Client: The site on this NadR/Ttd14 AAA domain-containing protein from Blastomonas mixes charged side chains, exposed backbone and oily aromatic surfaces. How can a binder cover the oily parts while giving the polar groups partners to replace the water they lose?

The target sequence is: MILTLEGAPATGKSFLANALVAKGATRIAEVNELWRRPNEEAPTWYLRRQLDRYAIARAAQTADAVLDGDCLQPIWFGWLYPDRVGQNWRYAVRFFRDNVASWGLPDQFVLLHVPEAVRVQRERARSLQSGRSAARAQEKADKYATMAQNLALWFEAMNSAFPGLVSVLDCRLAPAEDFPFAQAALTAPCHRAFLDWAEDWLANHQPVGSPGI

The starting design, a 71-residue minibinder, is: ELTPEEKLDSWAARVLKRQERRRRRRARRGRRRDDDDDYTDYERYYFGIPDDEFWDDDDDDDDETLEEVLR

A model of the two together, with the target as the first chain:
Amino acid sequence: MILTLEGAPATGKSFLANALVAKGATRIAEVNELWRRPNEEAPTWYLRRQLDRYAIARAAQTADAVLDGDCLQPIWFGWLYPDRVGQNWRYAVRFFRDNVASWGLPDQFVLLHVPEAVRVQRERARSLQSGRSAARAQEKADKYATMAQNLALWFEAMNSAFPGLVSVLDCRLAPAEDFPFAQAALTAPCHRAFLDWAEDWLANHQPVGSPGI
Amino acid sequence: ELTPEEKLDSWAARVLKRQERRRRRRARRGRRRDDDDDYTDYERYYFGIPDDEFWDDDDDDDDETLEEVLR
């Protein structure tokens, strides 16, 4: 199976990925861990690295592969932060549409969730241990509140459109090594059906709140 | 002479081996835990935030993309 893990910072994504590796899964890190950004960069460089991450997941020799971060992140990140991203989310959708032979959906997305108070507490504790002031720690925690909320909206909409494609994992109560493997989706949509849905949904919904930056 | 499929499998194995080496190096620096992503991956990319915890100057020669391997 191929699983994709997503969640706002301080939800436990890396901890879950490591627990799955301990059970024999292959972890595929995010782009910046795998490749250094080139000095002269094509406009599609980052998007092509997401195709590469999917290819590695498919070539994995273990029964299960874990994408630690969504290969389709450029779509929803560009929707969430339109003023900060030079390429809008429609550019990312077109790119994936033009490269359908080179990517696929995971068997399941796993969205990590904790109550916002828990996420903020974890963020503060982590920032304090790294030497940040309390004010800076609070600014960072507030910055990702909008991301956490909009990730939930996006993946909830995806699971409504394609039932069983998304599992929501409550990471407050699943601390250790007792994470269940996600069950495969009933019937995964084809690439075109998924992208047609995504384009329609994103065109008709705005992110809630303000990213604050 | 390797087939395209054999080149892909070999490349994927090399990327995963490099990932593990970088993970071990990061662990020796005490940067561990890990739920502690100060920034999301795409945020680091678009905002130009430094990524020095993963890279040394002598790692540059290992960064093959699939396109480069299949060329």
């Amino acid at each position: 199976m191929i699983l994709t893990l997503e969640g706002a910072p301080a939800t436990g994504k890396s901890f879950l990925a490591n627990a799955l590796v301990a059970k024999g899964a292959t972890r595929i890190a995010e782009v910046n861990e795998l490749w250094r950004r080139p000095n002269e960069e094509a406009p599609t460089w980052y998007l092509r690295r997401q195709l590469d991450r999917y290819a590695i997941a498919r070539a994995a020799q273990t029964a299960d592969a874990v994408l630690d971060g969504d290969c389709l992140q450029p779509i929803w990140f560009g929707w969430l932060y339109p003023d900060r991203v030079g390429q809008n989310w429609r550019y990312a959708v077109r790119f994936f549409r033009d490269n359908v032979a080179s990517w696929g959906l995971p068997d399941q997305f796993v969205l990590l969730h904790v109550p916002e108070a828990v996420r903020v507490q974890r963020e503060r504790a982590r920032s304090l241990q790294s030497g940040r002031s309390a004010a800076r720690a609070q600014e960072k925690a507030d910055k990702y509140a909008t991301m956490a909320q909009n990730l939930a909206l996006w993946f909830e909409a995806m699971n409504s459109a394609f039932p069983g494609l998304v599992s929501v994992l409550d990471c407050r109560l699943a601390p250790a090594e007792d994470f269940p493997f996600a069950q495969a989706a009933l019937t995964a949509p084809c690439h075109r059906a998924f992208l047609d849905w995504a384009e329609d949904w994103l065109a008709n919904h705005q992110p809630v709140g303000s990213p604050g930056i | 002479e390797l087939t395209p499929e054999e080149k892909l499998d070999s490349w994927a194995a090399r990327v995963l081996k490099r990932q593990e080496r970088r993970r071990r190096r990061r662990a020796r620096r005490g940067r561990r835990r890990d739920d502690d992503d100060d920034y999301t991956d795409y945020e680091r990319y678009y905002f130009g935030i430094p990524d020095d915890e993963f890279w040394d100057d002598d790692d540059d020669d290992d960064d093959e993309t699939l396109e480069e391997v299949l060329r």

Consultant: Its first helix lies against target L34 and I56, its second meets target Y46, F77 and Y144, and an acidic loop runs past target W35 and R36. All structures and binding effects here are inferred by computation, not measured.

Client: The first trial is K17R. That first-helix lysine has no lasting contact with the target.

Consultant: Predicted binding is about the same. Arginine keeps the positive charge and also finds no partner, so the starting design remains the best design so far.

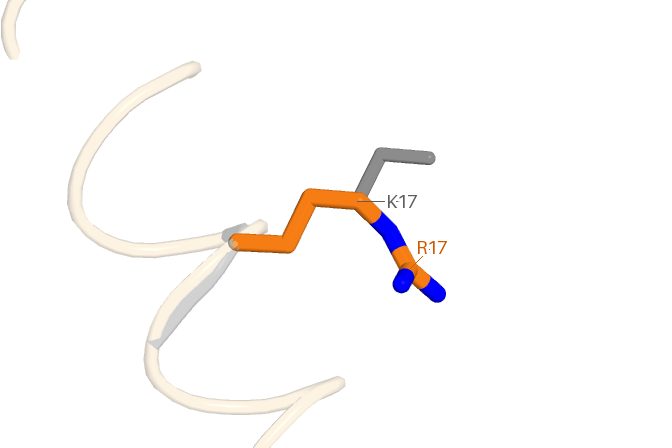
K17R, with no target residue near enough to draw; close-ups show the old side chain in gray, the new in orange and target residues in blue. The close-ups each come from a single predicted structure, whose polar contacts are dashed; the text goes by what most predictions agree on, which may be fewer bonds.

Client: What about Y42H, in the second helix? The tyrosine rests against target Y46, Q73, P74 and F77.

Consultant: The modelled interaction hardly changes, so tyrosine stays. Histidine keeps target Q73 and F77 and trades the others for W76. The smaller, more polar ring seems to make an even exchange.

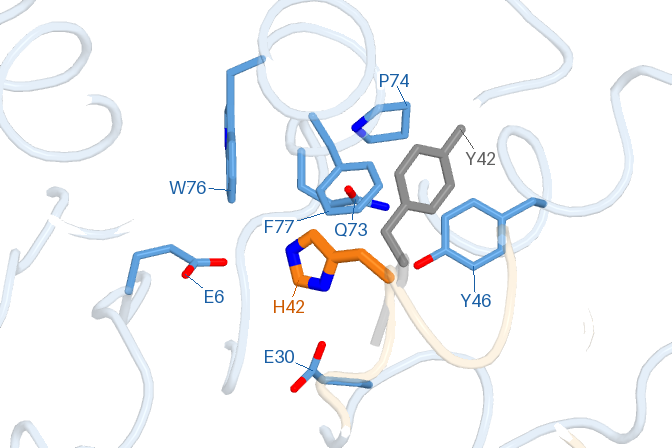
Y42H among target Y46, Q73, P74, W76 and F77.

Client: D60E lengthens a loop aspartate that has no regular partner on the target.

Consultant: It is expected neither to help nor to hurt, and is dropped. Glutamate carries the same charge a little farther and still makes no stable contact.

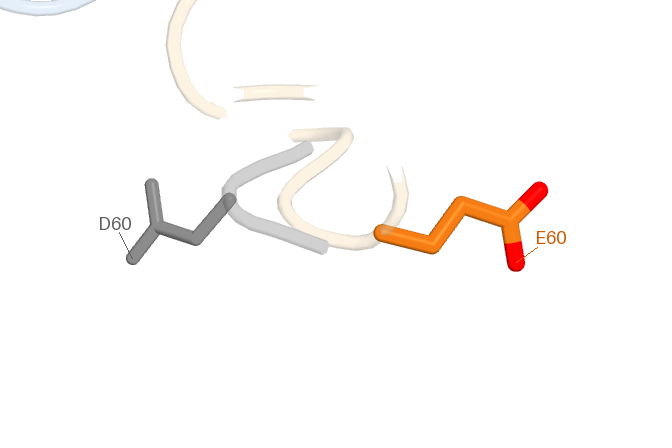
D60E, with the old binder overlaid on the new pose and no target residue close enough to show.

Client: W11F shrinks a first-helix ring that lies on target D52 and I56.

Consultant: Predicted binding holds level, and tryptophan stays. Phenylalanine retains target I56 but loses D52, while binder L8 now meets target A55. A smaller hydrophobic ring appears sufficient here.

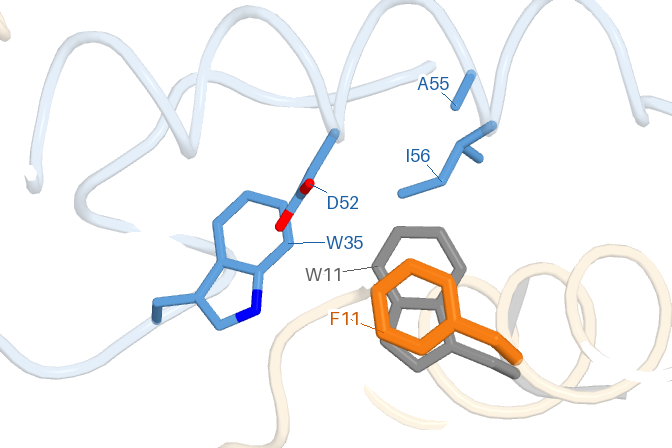
W11F beside target W35, D52, A55 and I56.

Client: And Y42R+F54G? Binder Y42 sits against target Y46, Q73, P74 and F77, and binder F54, in the loop, leans on target E33.

Consultant: The pair is predicted to bind about as well, and isn't kept. Arginine forms salt bridges with target E6 and E30 and lies along Q73, W76 and F77, while glycine loses touch with the target. The bridge from binder E43 to target K143 and some hydrogen bonds to target N32 also go, so gains and losses may cancel.

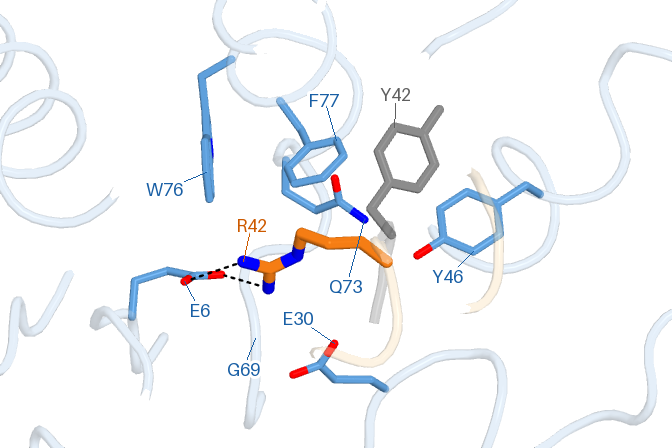
Y42R with target E6, E30, Q73, W76 and F77.

Client: R22E reverses a charge in the first helix. The arginine hydrogen-bonds to the backbone of target E33 and L34.

Consultant: There is no real change in predicted binding, so arginine remains. Glutamate's side chain cannot donate those bonds and goes unpartnered, but binder R26 gains a salt bridge to target E33, which may compensate.

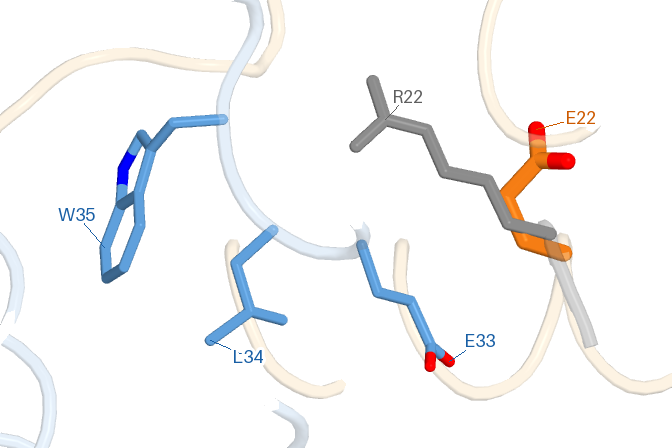
R22E near target E33, L34 and W35.

Client: D60Y+D63I removes two loop charges. Binder D60 has no firm contact, while D63 touches target W35 and hydrogen-bonds to the backbone of target R36.

Consultant: Modelled binding stays much as it was, and neither mutation is adopted. The tyrosine finds no partner. Isoleucine still meets target W35 but loses the hydrogen bond, which suggests that bond is dispensable.

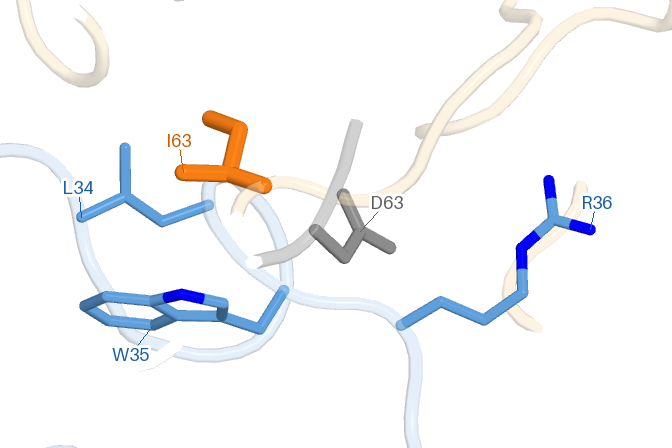
D63I beside target L34, W35 and R36.

Client: What if D63Y alone replaces that aspartate next to target W35 and R36?

Consultant: Again the prediction is essentially unchanged, so aspartate stays. Tyrosine only grazes target W35, and the bond to R36 is gone. With acidic, branched and aromatic residues faring alike, this position probably contributes little.

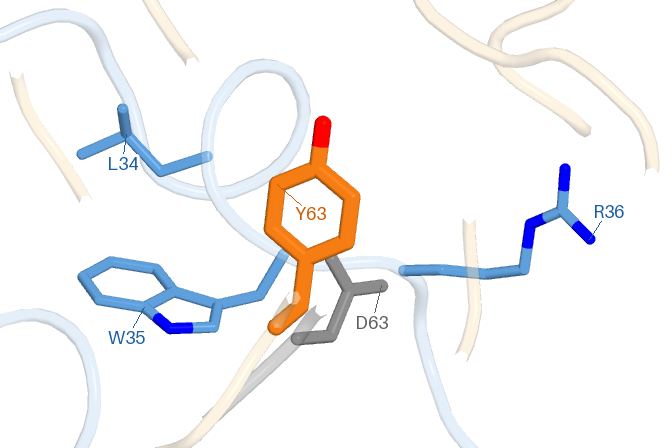
D63Y beside target L34, W35 and R36.

Client: Q19V changes a first-helix glutamine that hydrogen-bonds to the backbone of target R27 and A29 and touches A29 and L34.

Consultant: Expected binding is similar, and glutamine is retained. Valine gives up those bonds and settles against target E33 and L34. New contacts elsewhere, including a salt bridge from binder R23 to target E33, may make up the difference.

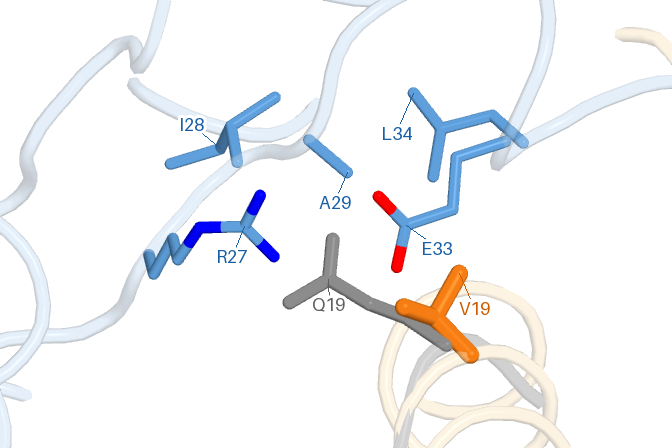
Q19V with target R27, A29, E33 and L34.

Client: D37E+D38N alters the loop before the second helix. Binder D37 just brushes target K140. Binder D38 forms salt bridges with target R132 and K140, and its backbone bonds to target Y144.

Consultant: The modelled interaction is about as strong as before, so the pair is set aside. Glutamate pairs with target R126 but also approaches the like-charged E123. Asparagine loses the salt bridges, though its backbone bonds to target K143 and Y144. The electrostatic changes plausibly offset one another.

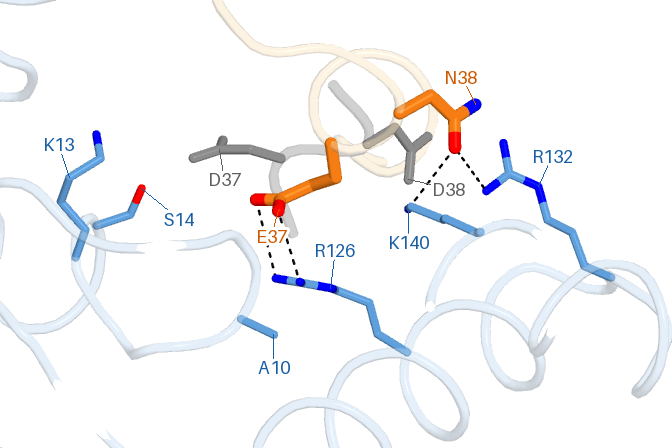
D37E+D38N with target K13, R126, R132 and K140.

Client: How about E43I, in the second helix? The glutamate lies against target F77 and Y144, hydrogen-bonds to that tyrosine and pairs with target K143.

Consultant: It has little predicted effect and isn't carried forward. Isoleucine keeps contact with both rings and adds target I213. Extra hydrophobic contact may repay the lost polar bonds.

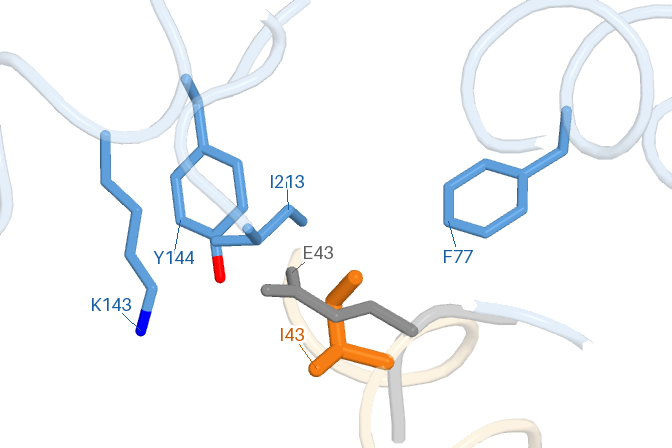
E43I among target F77, K143, Y144 and I213.

Client: D51N+W55F changes the loop after that helix. Binder D51 only skims target N32. Binder W55 hydrogen-bonds to the backbone of N32 and lies along target L34, W35 and R36.

Consultant: This design is predicted to bind more tightly and becomes the best design so far. Asparagine hydrogen-bonds to the backbone of target N32 and W35, and phenylalanine covers target E33 through R36. Binder R26 also gains a salt bridge to target E33.

Unlike a charged aspartate, an amide can donate hydrogen bonds to backbone carbonyls, so it may take over tryptophan's polar role while phenylalanine supplies the ring. Neither mutation appears alone, so the credit belongs to the pair.

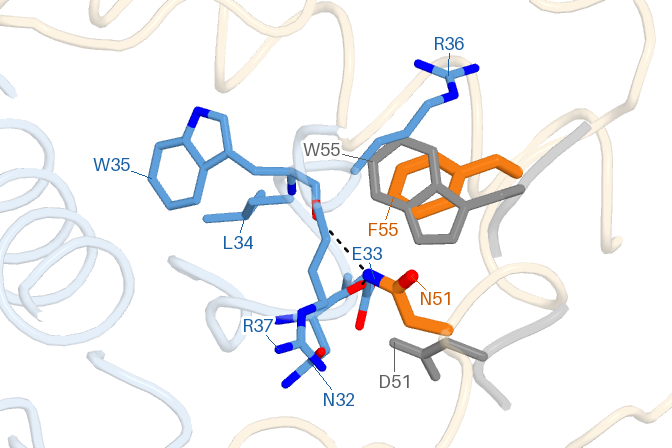
D51N+W55F along target N32 through R37.

Client: On that new background comes T40F, just before the second helix. The threonine now touches target F77, Y144 and M147.

Consultant: The modelled interaction gets stronger, and T40F joins the best design so far. Phenylalanine keeps those neighbours and also reaches target A8, P9, Q73, W76, L80 and L151. The likely reason is that its ring fills a largely hydrophobic pocket that the small, polar threonine leaves partly empty. The nearby loop changes contacts too, with binder D36 gaining hydrogen bonds to the backbone of target G12 and S14.

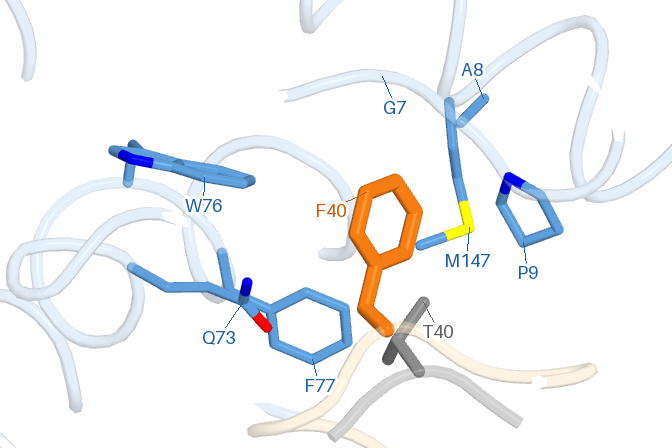
T40F among target A8, P9, Q73, W76, F77 and M147.

Client: What does F54Y+D60E do? Binder F54 now rests on target N32 and E33, and binder D60 is still unengaged.

Consultant: Predicted binding barely moves, so both are left out. Tyrosine has the same neighbours, with no evident partner for its hydroxyl, and glutamate again makes no lasting contact.

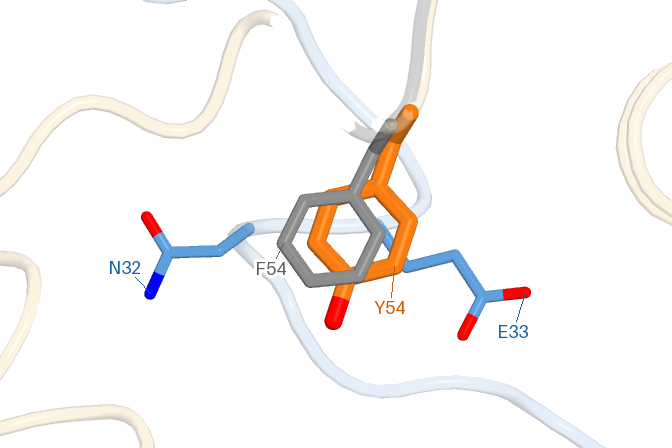
F54Y against target N32 and E33.

Client: Y46L replaces the binder's own Y46, a second-helix residue touching target V85.

Consultant: The variant is expected to bind about equally, and tyrosine stays. Leucine meets target F77 and Q87 instead, apparently swapping one modest contact patch for another.

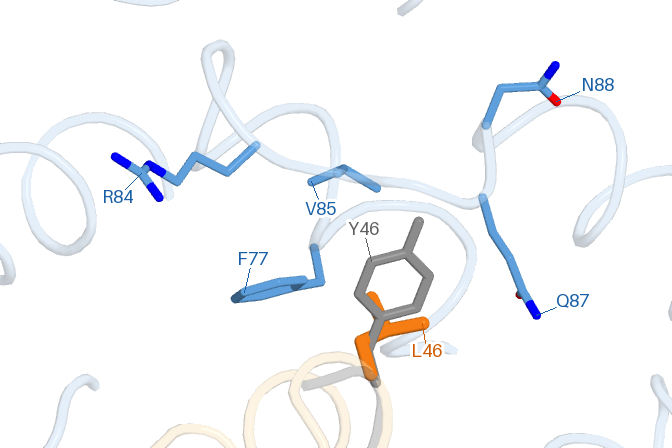
Y46L near target F77, V85 and Q87.

Client: D41N+F47K is in the same helix. Binder D41 hydrogen-bonds with target V31, N32, Q73 and Y46, but sits near the like-charged E30. Binder F47 nestles against target F77, Y81, R84 and V85.

Consultant: Together they are predicted to weaken binding, and neither is kept. Asparagine replaces the repulsion with a hydrogen bond to target E30 and still bonds to N32, but loses the bonds to V31, Q73 and Y46. Lysine makes no stable contact, perhaps because a positive charge suits neither that hydrophobic patch nor target R84. Either mutation, or both, could be responsible.

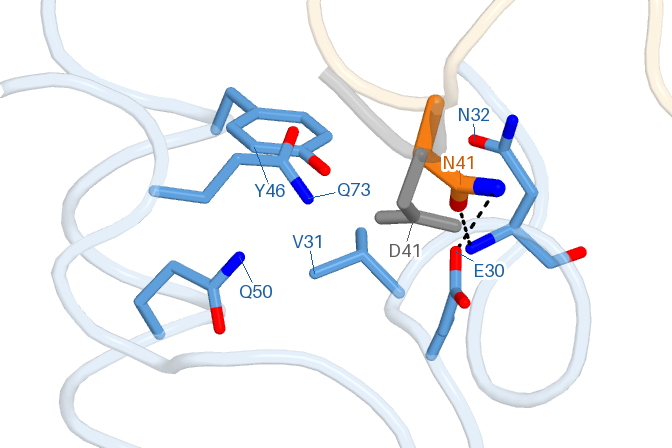
D41N with target E30, V31, N32, Y46 and Q73.

Client: Which design comes out best overall?

Consultant: The one carrying T40F+D51N+W55F. It is predicted to bind far more tightly than the start, and its interface is modelled with confidence.

Its sequence is: ELTPEEKLDSWAARVLKRQERRRRRRARRGRRRDDDDDYFDYERYYFGIPNDEFFDDDDDDDDETLEEVLR

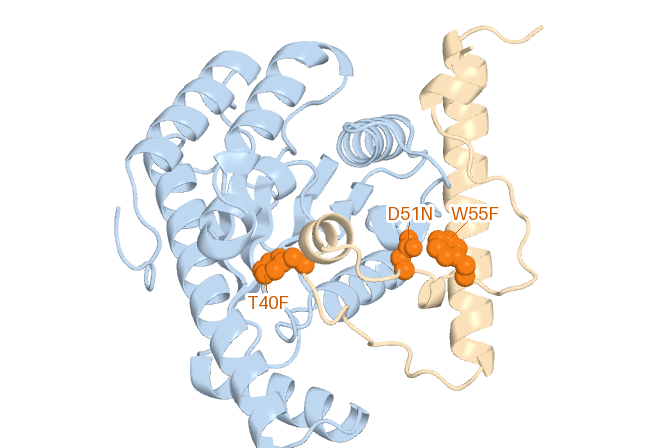
The final complex, with the target pale blue, the binder pale orange and the side chains of T40F+D51N+W55F as orange spheres.

Client: So what does this target want from a binder?

Consultant: The predictions favor a large hydrophobic ring at binder position 40, in the pocket lined by target W76, F77, Y144 and M147. They also favor an amide at 51 together with phenylalanine at 55, following the target from N32 to R36. Binder D41 supplies a hydrogen-bond network and F47 covers the patch around target Y81 and V85, so avoid neutralizing the first while making the second positive.

The first helix adds hydrophobic contact with target I56 through binder positions 11, 12, 15 and 16. Binder positions 11, 19, 22, 42, 43, 46 and 63 tolerate the substitutions tried, and there is no predicted reward for conservative changes at 17 or 60, which make no steady contact. Don't count on a new salt bridge when it comes at the cost of existing contacts. The predicted gains come with filling the pocket and matching the target's exposed backbone.